An isoleucine lies on a β-strand of the target, a bacterial GIY-YIG nuclease family protein, between a neighbouring strand's phenylalanines and the greasy face of a helix. The starting binder, a 112-residue nanobody, sat across this patch. Every structure here came from a model, and every effect on binding was predicted from those structures rather than measured.

Target: MEEIDNLFKSSKFLEGNCSGIYFLFDGNELVYIGKGWNCLLRIAEHTRKDSDKKFTSWNYISINDINEYNRIEKELIKKHNPKYNKTHNNQKDTIQ

Starting nanobody: EVQLVESGGGLVQAGGSLRLSCVASGITISGTAMAWYRQPPGNERDWVATILNKITFYADSVKGRFTVSRDNAKNTLYLQMNSLEPEDTATYYCWDNNRRIWGQGTLVTVSS

Co-folded model of the target and the binder:
């Protein structure tokens, strides 16, 4: 958590491309896979107090081609079925 | 000092195989997100494959032909490249995604 906040506060936040896919982990468990043109911003949104996702670490992989990271996100969600993607995948019946 | 050093590139005929290695020193790569990128002549560096813990995934152009793996005891990342095509000709770079460090690259040339 602190690492991503520090990244956003740092003047070293790189102009580098951060479009691609990202991963949220709770300990050793993969709990969410996401994508976007700005993975760091999407991860930071998940760290806010009103987020419904609990995680302890994260990573992201830069992939410039939107068709590639769209395909990979779908593929990895299907293969790994992370718990927070299950709710997103097929249901409106959320606990909150 | 932290370094990633790629090796195993060379000239190979189409249909052939190569295994690239990336030896890390000064850091431990187990548990780190690692990736391979390649830069074809005169083109930009393109993503090829990623390994993050047990998760592996590939660019569509190499899926089914390339396999990324890691040997934690040797602190080494591998890329097994099978069924090579001339379009695979590029300098291949190892990337430590957590530390944002590039290796120096190893050239792969695939002849028809």
């Amino acid at each position: 958590m602190e690492e991503i906040d520090n990244l956003f506060k740092s003047s070293k936040f790189l102009e580098g491309n951060c479009s691609g896919i990202y991963f949220l982990f709770d300990g050793n468990e993969l709990v969410y896979i996401g994508k976007g043109w700005n993975c760091l911003l999407r991860i930071a949104e998940h760290t806010r107090k009103d987020s419904d996702k609990k995680f302890t670490s994260w990573n992201y992989i830069s992939i410039n081609d939107i068709n590639e990271y769209n395909r990979i996100e779908k593929e990895l969600i299907k293969k790994h079925n992370p718990k927070y993607n299950k709710t997103h995948n097929n249901q409106k019946d959320t606990i909150q | 000092e932290v370094q990633l050093v790629e090796s195993g590139g060379g000239l190979v005929q189409a249909g052939g195989s190569l295994r690239l290695s990336c030896v890390a020193s000064g850091i431990t790569i187990s548990g780190t997100a690692m990736a391979w990128y390649r830069q074809p002549p005169g083109n930009e560096r393109d993503w090829v494959a990623t390994i993050l813990n047990k998760i592996t995934f590939y660019a569509d152009s190499v899926k089914g032909r390339f396999t990324v793996s890691r040997d934690n005891a040797k602190n080494t990342l591998y890329l097994q490249m099978n069924s090579l095509e001339p379009e695979d000709t590029a300098t291949y770079y190892c990337w430590d995604n957590n530390r944002r460090i590039w290796g120096q690259g190893t050239l792969v040339t695939v002849s028809s």

Residues are numbered sequentially along each chain, not by an antibody scheme. The nanobody's CDR2 covered that isoleucine, the target's Ile61, while CDR3 hydrogen-bonded along the same strand. In the framework, Trp47 added packing, and Asp60 and Lys63 formed salt bridges with the target's Arg71 and Glu75. Each variant was built on the running best, initially this design.

## Variant 1: I55L

The binder's Ile55, in CDR2, rested on Leu76 of the target's helix. If I55L was introduced, binding was predicted to stay about the same. Leu55 found no steady partner and the pose shifted, giving up the target's Phe23 and Phe25 while the framework gained contacts with its Asn64 and Glu68. The trade seemed even, and Ile55 stayed.

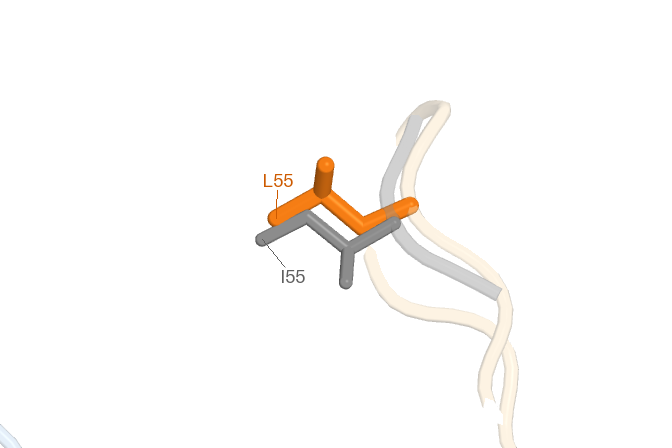
I55L, with no target residue near enough to draw; close-ups show old side chains in gray, new ones in orange and target residues in blue. Each close-up shows one of several predicted models, with close polar atoms joined by dashes; the description keeps to bonds found in a majority of the models.

## Variant 2: T50D+I55D+T56F

In CDR2, Thr50 touched the target's Ile61, Ile55 touched its Leu76, and Thr56 had no regular partner. By the model's reckoning, this variant was a weaker binder than the running best. Asp55 reached the target's Lys79 and His80, but Asp50 put a charge against Ile61 and the salt bridge to Glu75 vanished. That charge on a nonpolar surface is a plausible culprit, though it was not tested alone.

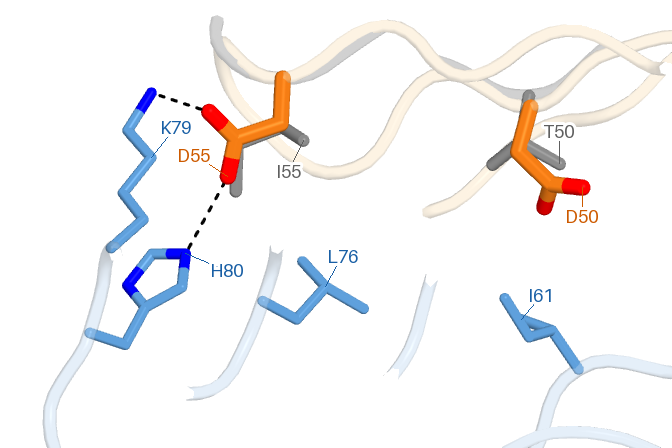
I55D and T50D with the target's Ile61, Leu76, Lys79 and His80.

## Variant 3: F57G

The binder's Phe57 spread its ring across the target's Ile21, Phe23, Ile61, Ile72 and Leu76. Engineered into the running best, F57G loosened predicted binding drastically. The model could no longer place the nanobody reliably. Glycine has no side chain, so it probably left the hydrophobic centre of the site unfilled.

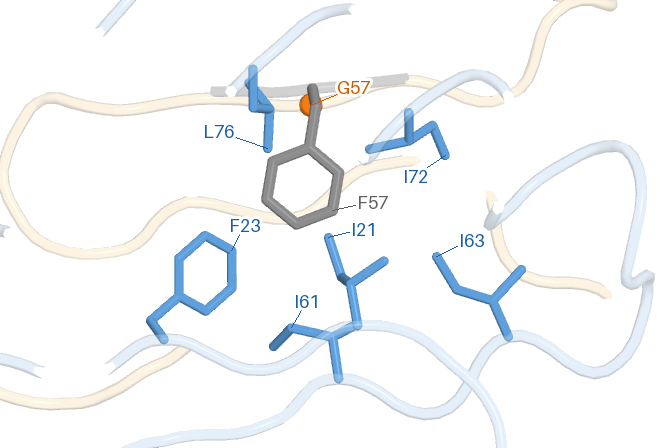
F57G with the target's Ile21, Phe23, Ile61, Ile72 and Leu76.

## Variant 4: L52D+T56S

Leu52 of CDR2 lay against the target's Phe23 and Phe25, while Thr56 made no lasting contact. In the model, L52D+T56S looked like a worse binder than the running best, and its position on the target was uncertain. Aspartate is costly to strip of water beside aromatic rings, making it the likelier cause.

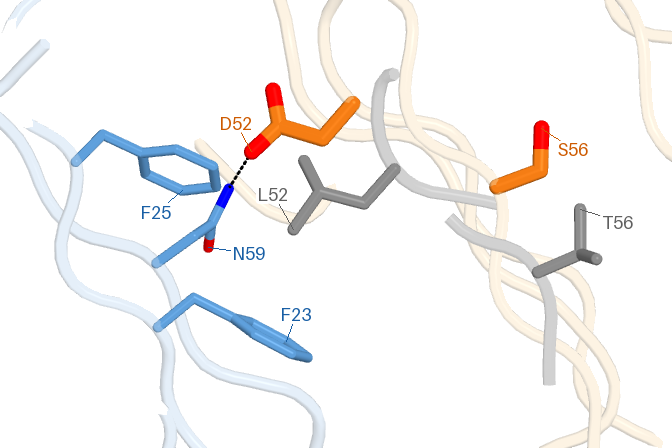
L52D and T56S with the target's Phe23, Phe25 and Asn59.

## Variant 5: L52K+F57W

These mutations replaced the binder's Leu52, on the target's phenylalanines, and Phe57, in the hydrophobic centre. Against the running best, L52K+F57W likely lost on predicted binding, and by a wide margin. No dependable pose emerged. Lysine's charge, tryptophan's bulk or both may have disrupted the fit.

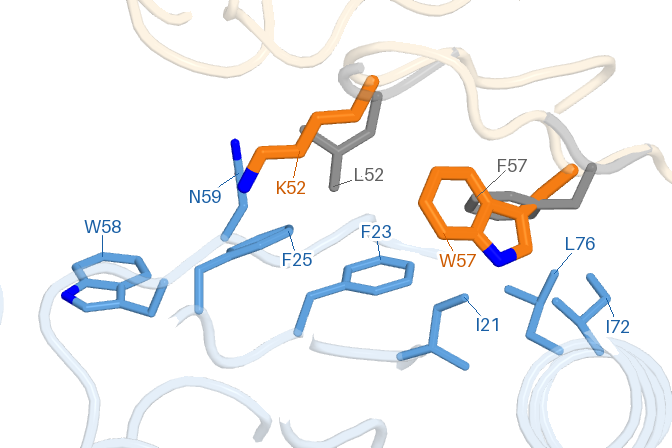
F57W and L52K with the target's Phe23, Phe25, Ile72 and Leu76.

## Variant 6: F57V

The binder's Phe57 bridged the target's strands and helix, from Phe23 across to Leu76. If F57V was introduced, binding was expected to improve. Valine kept only the helix contacts, Ile72 and Leu76, while the binder's Leu52 left the target's Phe25 and settled onto Asn59 and Ile61. A compact hydrophobic side chain apparently filled enough space while letting its neighbours seat better. F57V joined the running best.

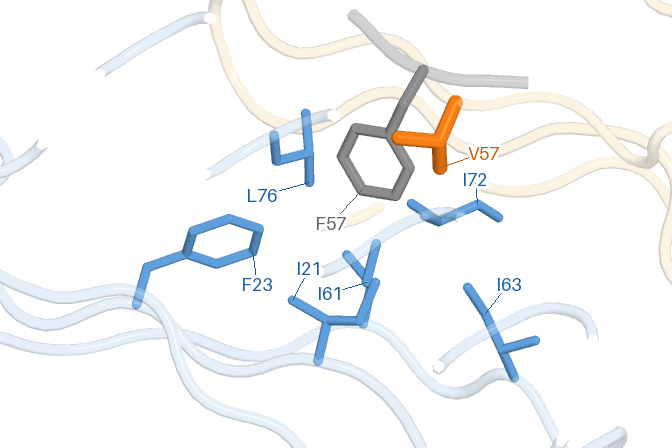
F57V with the target's Phe23, Ile61, Ile72 and Leu76.

## Variant 7: A33L+L52Q

Ala33 in CDR1 grazed the target's Tyr60 and Ile61, and Leu52 now covered its Phe23, Asn59 and Ile61. By the model's reckoning, this variant was a far weaker binder than the running best, with no trustworthy placement. Leu33 may have crowded the strand, or polar Gln52 may have been a poor cover for it.

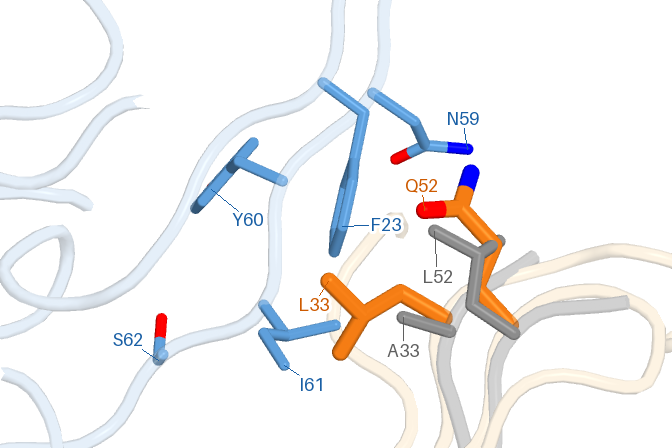
L52Q and A33L with the target's Phe23, Asn59, Tyr60 and Ile61.

## Variant 8: I55L+N97Q+R100Q

The binder's Ile55 touched the target's Phe23 and Leu76. In CDR3, Asn97 hydrogen-bonded to the backbone of the target's Tyr60 and Ser62, and Arg100 bonded to its Asn17 and Tyr60.

Engineered into the running best, these mutations tightened predicted binding. Gln97 kept both backbone bonds and added packing against the target's Tyr60 and Ile61. Leu55 held only Phe23, and Gln100 merely brushed Asn17. Glutamine's extra methylene at 97 offers a tempting explanation, but the credit cannot be divided. All three were carried forward.

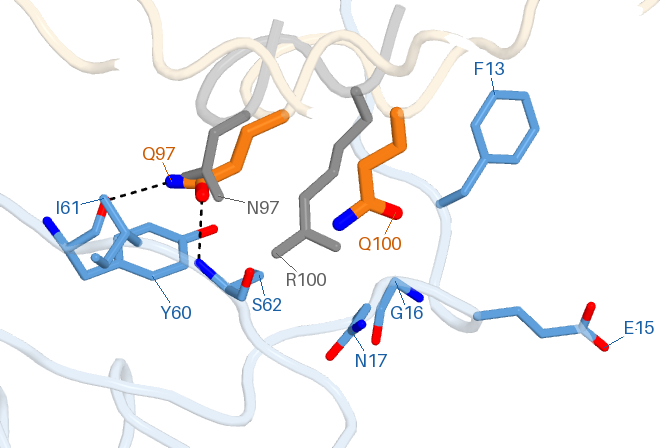
N97Q and R100Q with the target's Asn17, Tyr60, Ile61 and Ser62.

## Variant 9: L52E+V57W

The binder's Leu52 rested on the target's Asn59 and Ile61, and Val57 on its Ile61 and Ile72. In the model, L52E+V57W looked like a much worse binder than the running best. Glu52 hydrogen-bonded to Asn59 but left Ile61, Trp57 touched only Ile61, and both framework salt bridges broke. Charge and bulk together may have pushed the nanobody away from the helix.

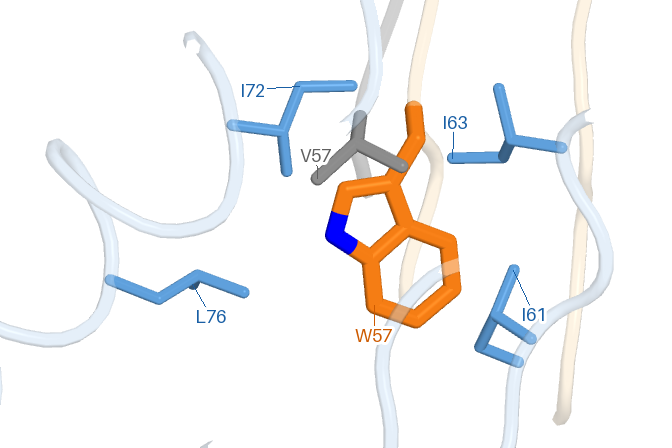
V57W with the target's Ile61, Ile63, Ile72 and Leu76.

## Variant 10: V57D+Y58D+Q97N

The binder's Val57 sat on the target's Ile61 and Ile72, Tyr58 bonded through its backbone to the target's Arg71, and Gln97 held the strand. Against the running best, this trio likely lost heavily on predicted binding. The model settled on no convincing pose. Aspartate in the hydrophobic centre is the obvious suspect, although the other mutations may have contributed.

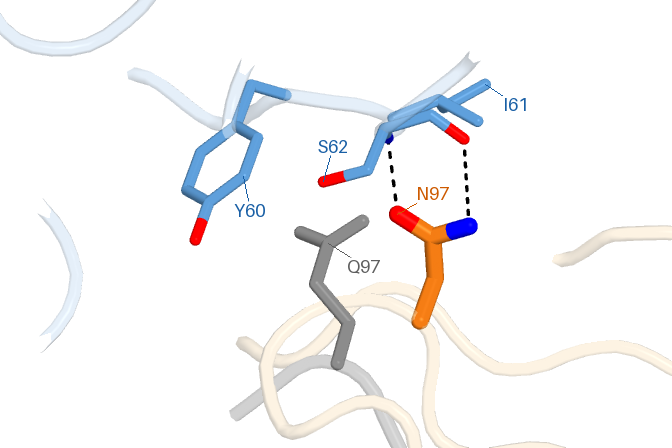
Q97N with the target's Tyr60, Ile61 and Ser62.

## Variant 11: T28S

Thr28, in CDR1, had no consistent contact with the target. If T28S was introduced, binding was predicted to stay about the same. Serine made no contact either, so the lost methyl group probably had nothing to do at the interface. The running best kept its threonine.

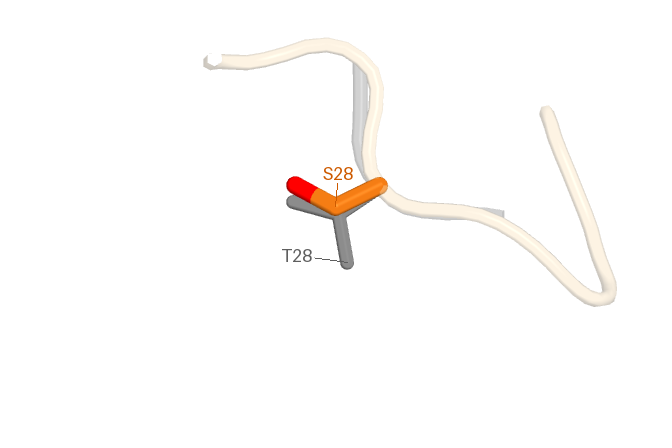
T28S, with no target residue close enough to appear.

## Variant 12: L55G+Y58F

The binder's Leu55 leaned on the target's Phe23, and the backbone of Tyr58 bonded to the target's Arg71. By the model's reckoning, this variant was a much weaker binder than the running best, and its pose was unresolved. Phenylalanine can make the same backbone bond, so suspicion falls on glycine, which removes a side chain and may make CDR2 floppier.

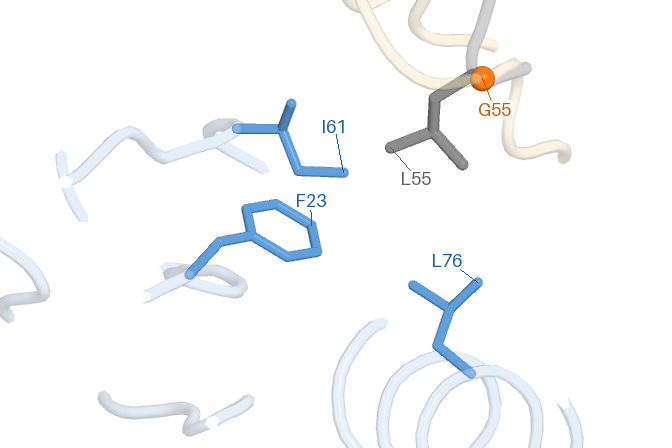
L55G with the target's Phe23, Ile61 and Leu76.

## Variant 13: T50S+L55D+W95Y

The binder's Thr50 touched the target's Ile61, Leu55 touched its Phe23, and Trp95 in CDR3 touched its Asn17 and Ser62. Engineered into the running best, these mutations preserved predicted binding. Ser50 only skimmed Ile61 and Tyr95 lost contact, but Asp55 formed a salt bridge with the target's Lys79 and a hydrogen bond with His80. Position 55 seems to lie at a rim where polar partners can substitute for greasy ones. None of these mutations was kept.

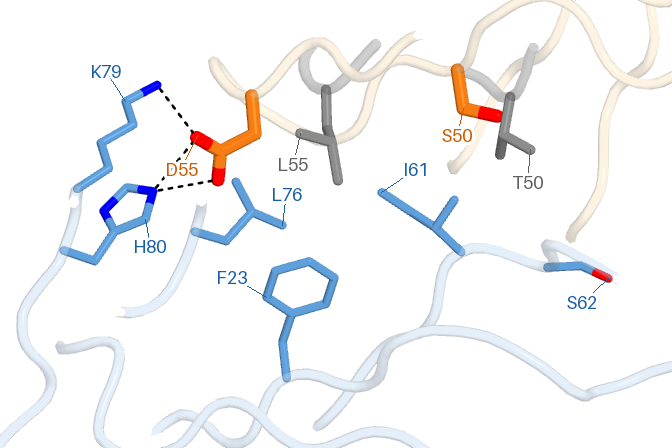
L55D and T50S with the target's Phe23, Ile61, Lys79 and His80.

## Variant 14: T28D+L55I+Q97N

The binder's Thr28 stood clear of the target, Leu55 met the target's Phe23, and Gln97 both bonded to and packed along its strand. In the model, this variant looked like a worse binder than the running best. Asp28 touched nothing, and Ile55 added the target's Leu76. Asn97 kept the backbone bonds but lost the packing on Tyr60 and Ile61. That fits a preference for glutamine at 97, without proving it.

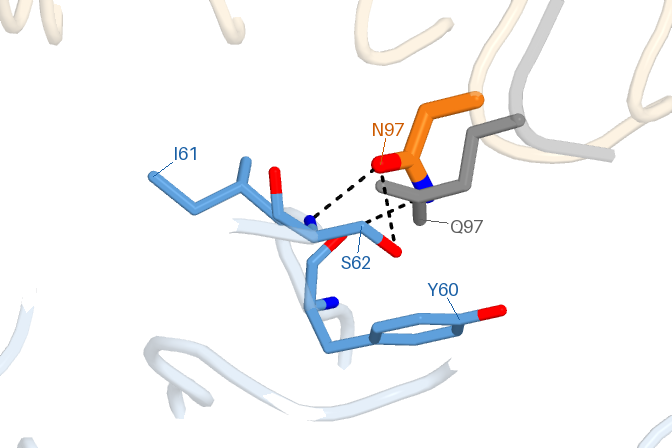
Q97N with the target's strand residues Tyr60, Ile61 and Ser62.

## Variant 15: A33S+L52F

The binder's Ala33 lay lightly against the target's Tyr60 and Ile61, and Leu52 covered its Asn59 and Ile61. Against the running best, A33S+L52F likely lost on predicted binding by a long way. Phe52 reached the target's Phe25 and kept Asn59, but both new residues left Ile61. Greasiness alone may not suffice at 52, though Ser33 could share the blame.

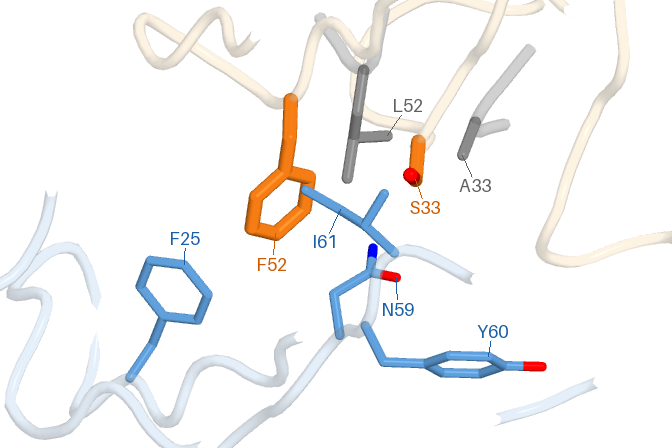
L52F and A33S with the target's Phe25, Asn59, Tyr60 and Ile61.

## Variant 16: T50G+N53R

In CDR2, Thr50 rested on the target's Ile61, while Asn53 had no stable partner. If T50G+N53R was introduced, binding was expected to improve. Arg53 lay against the target's Phe25 and hydrogen-bonded to its Ser57, a job suited to a long side chain with a flat, polar tip.

Gly50 touched nothing, yet the binder's Leu52, Leu55 and Val57 picked up the target's Phe23, His80 and Leu76, respectively. The new reach, the freed space or both may have helped. The pair entered the running best.

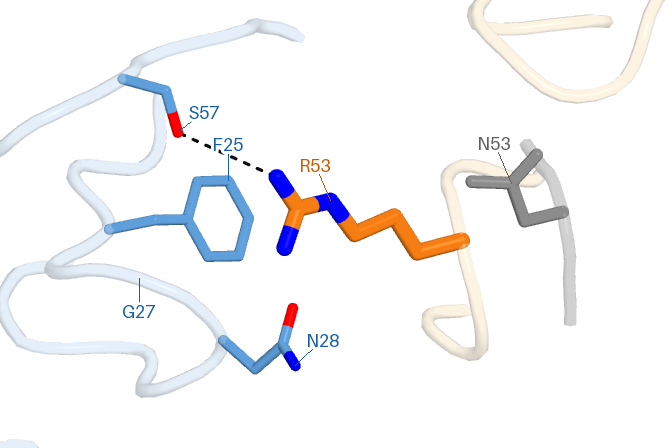
N53R with the target's Phe25, Gly27, Asn28 and Ser57.

## Variant 17: R53Y

The binder's Arg53 now linked CDR2 to the target's Phe25 and Ser57. By the model's reckoning, the R53Y variant was a far weaker binder than the running best. The nanobody took a different pose, with Tyr53 against the target's Ala44, Glu45 and Arg48. Tyrosine apparently could not reproduce arginine's flexible reach and hydrogen bonding, so Arg53 stayed.

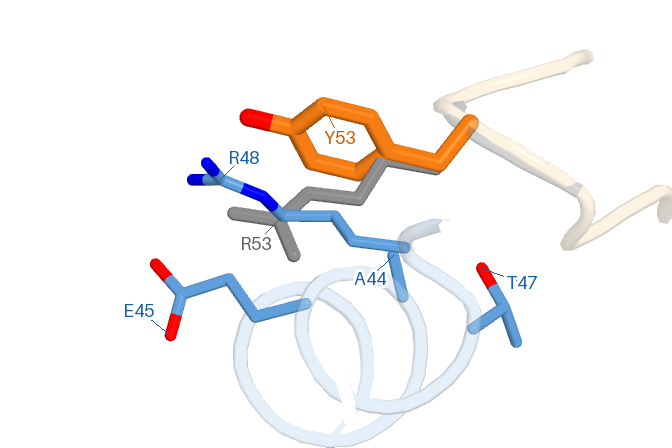
R53Y with the target's Ala44, Glu45, Thr47 and Arg48.

## Variant 18: Q97I

The binder's Gln97 bonded to the backbone of the target's Tyr60 and Ser62 and lay against Tyr60. Engineered into the running best, Q97I loosened predicted binding sharply. Ile97 touched Tyr60 and Ile61, but the hydrogen bonds disappeared, the pose shifted and the binder's Trp95 left the target's Ser62. Packing apparently could not replace an amide that satisfied the strand's exposed backbone.

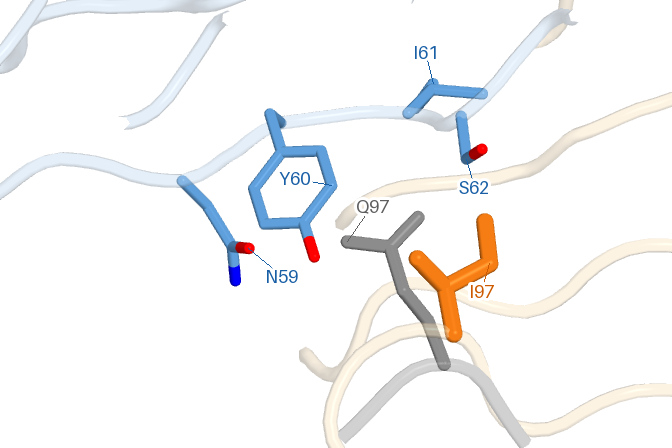
Q97I with the target's Asn59, Tyr60, Ile61 and Ser62.

## What this target wants

The best design overall was variant 16, carrying T50G+N53R+I55L+F57V+N97Q+R100Q. It was predicted to bind far better than the start, with a confidently modelled interface.

Final nanobody: EVQLVESGGGLVQAGGSLRLSCVASGITISGTAMAWYRQPPGNERDWVAGILRKLTVYADSVKGRFTVSRDNAKNTLYLQMNSLEPEDTATYYCWDQNRQIWGQGTLVTVSS

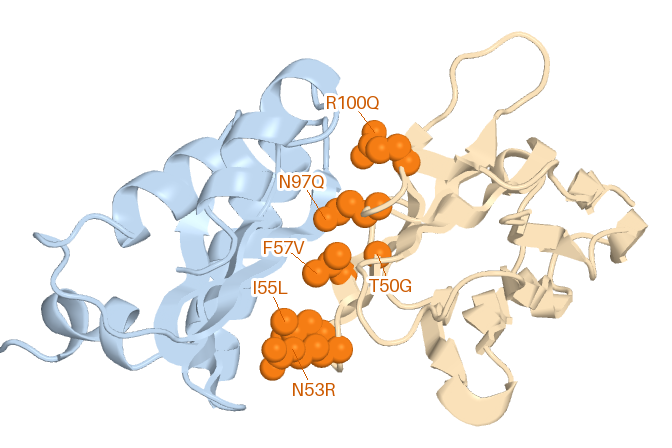
The final complex, with the target in pale blue, the binder in pale orange and side chains that differ from the start as orange spheres.

The predictions favor a snug hydrophobic centre. Valine at binder position 57 covered the target's Ile61, Ile72 and Leu76, and leucine at 52 covered its Phe23, Asn59 and Ile61. Glycine at 57 did badly, as did every combination with tryptophan or aspartate there. Every variant replacing Leu52 also lost, though each carried a second mutation.

Around that centre, the predictions favor long side chains that both pack and hydrogen-bond: arginine at 53 for the target's Phe25 and Ser57, and glutamine at 97 for the backbone of its Tyr60 and Ser62. Tyrosine at 53 and isoleucine at 97 are the swaps to avoid. The binder's Trp47, Asp60 and Lys63 held the target's helix from the start and were never mutated. Position 55 was more forgiving, accepting leucine, isoleucine or, in one combination, aspartate, while position 50 needed no side chain in the best design.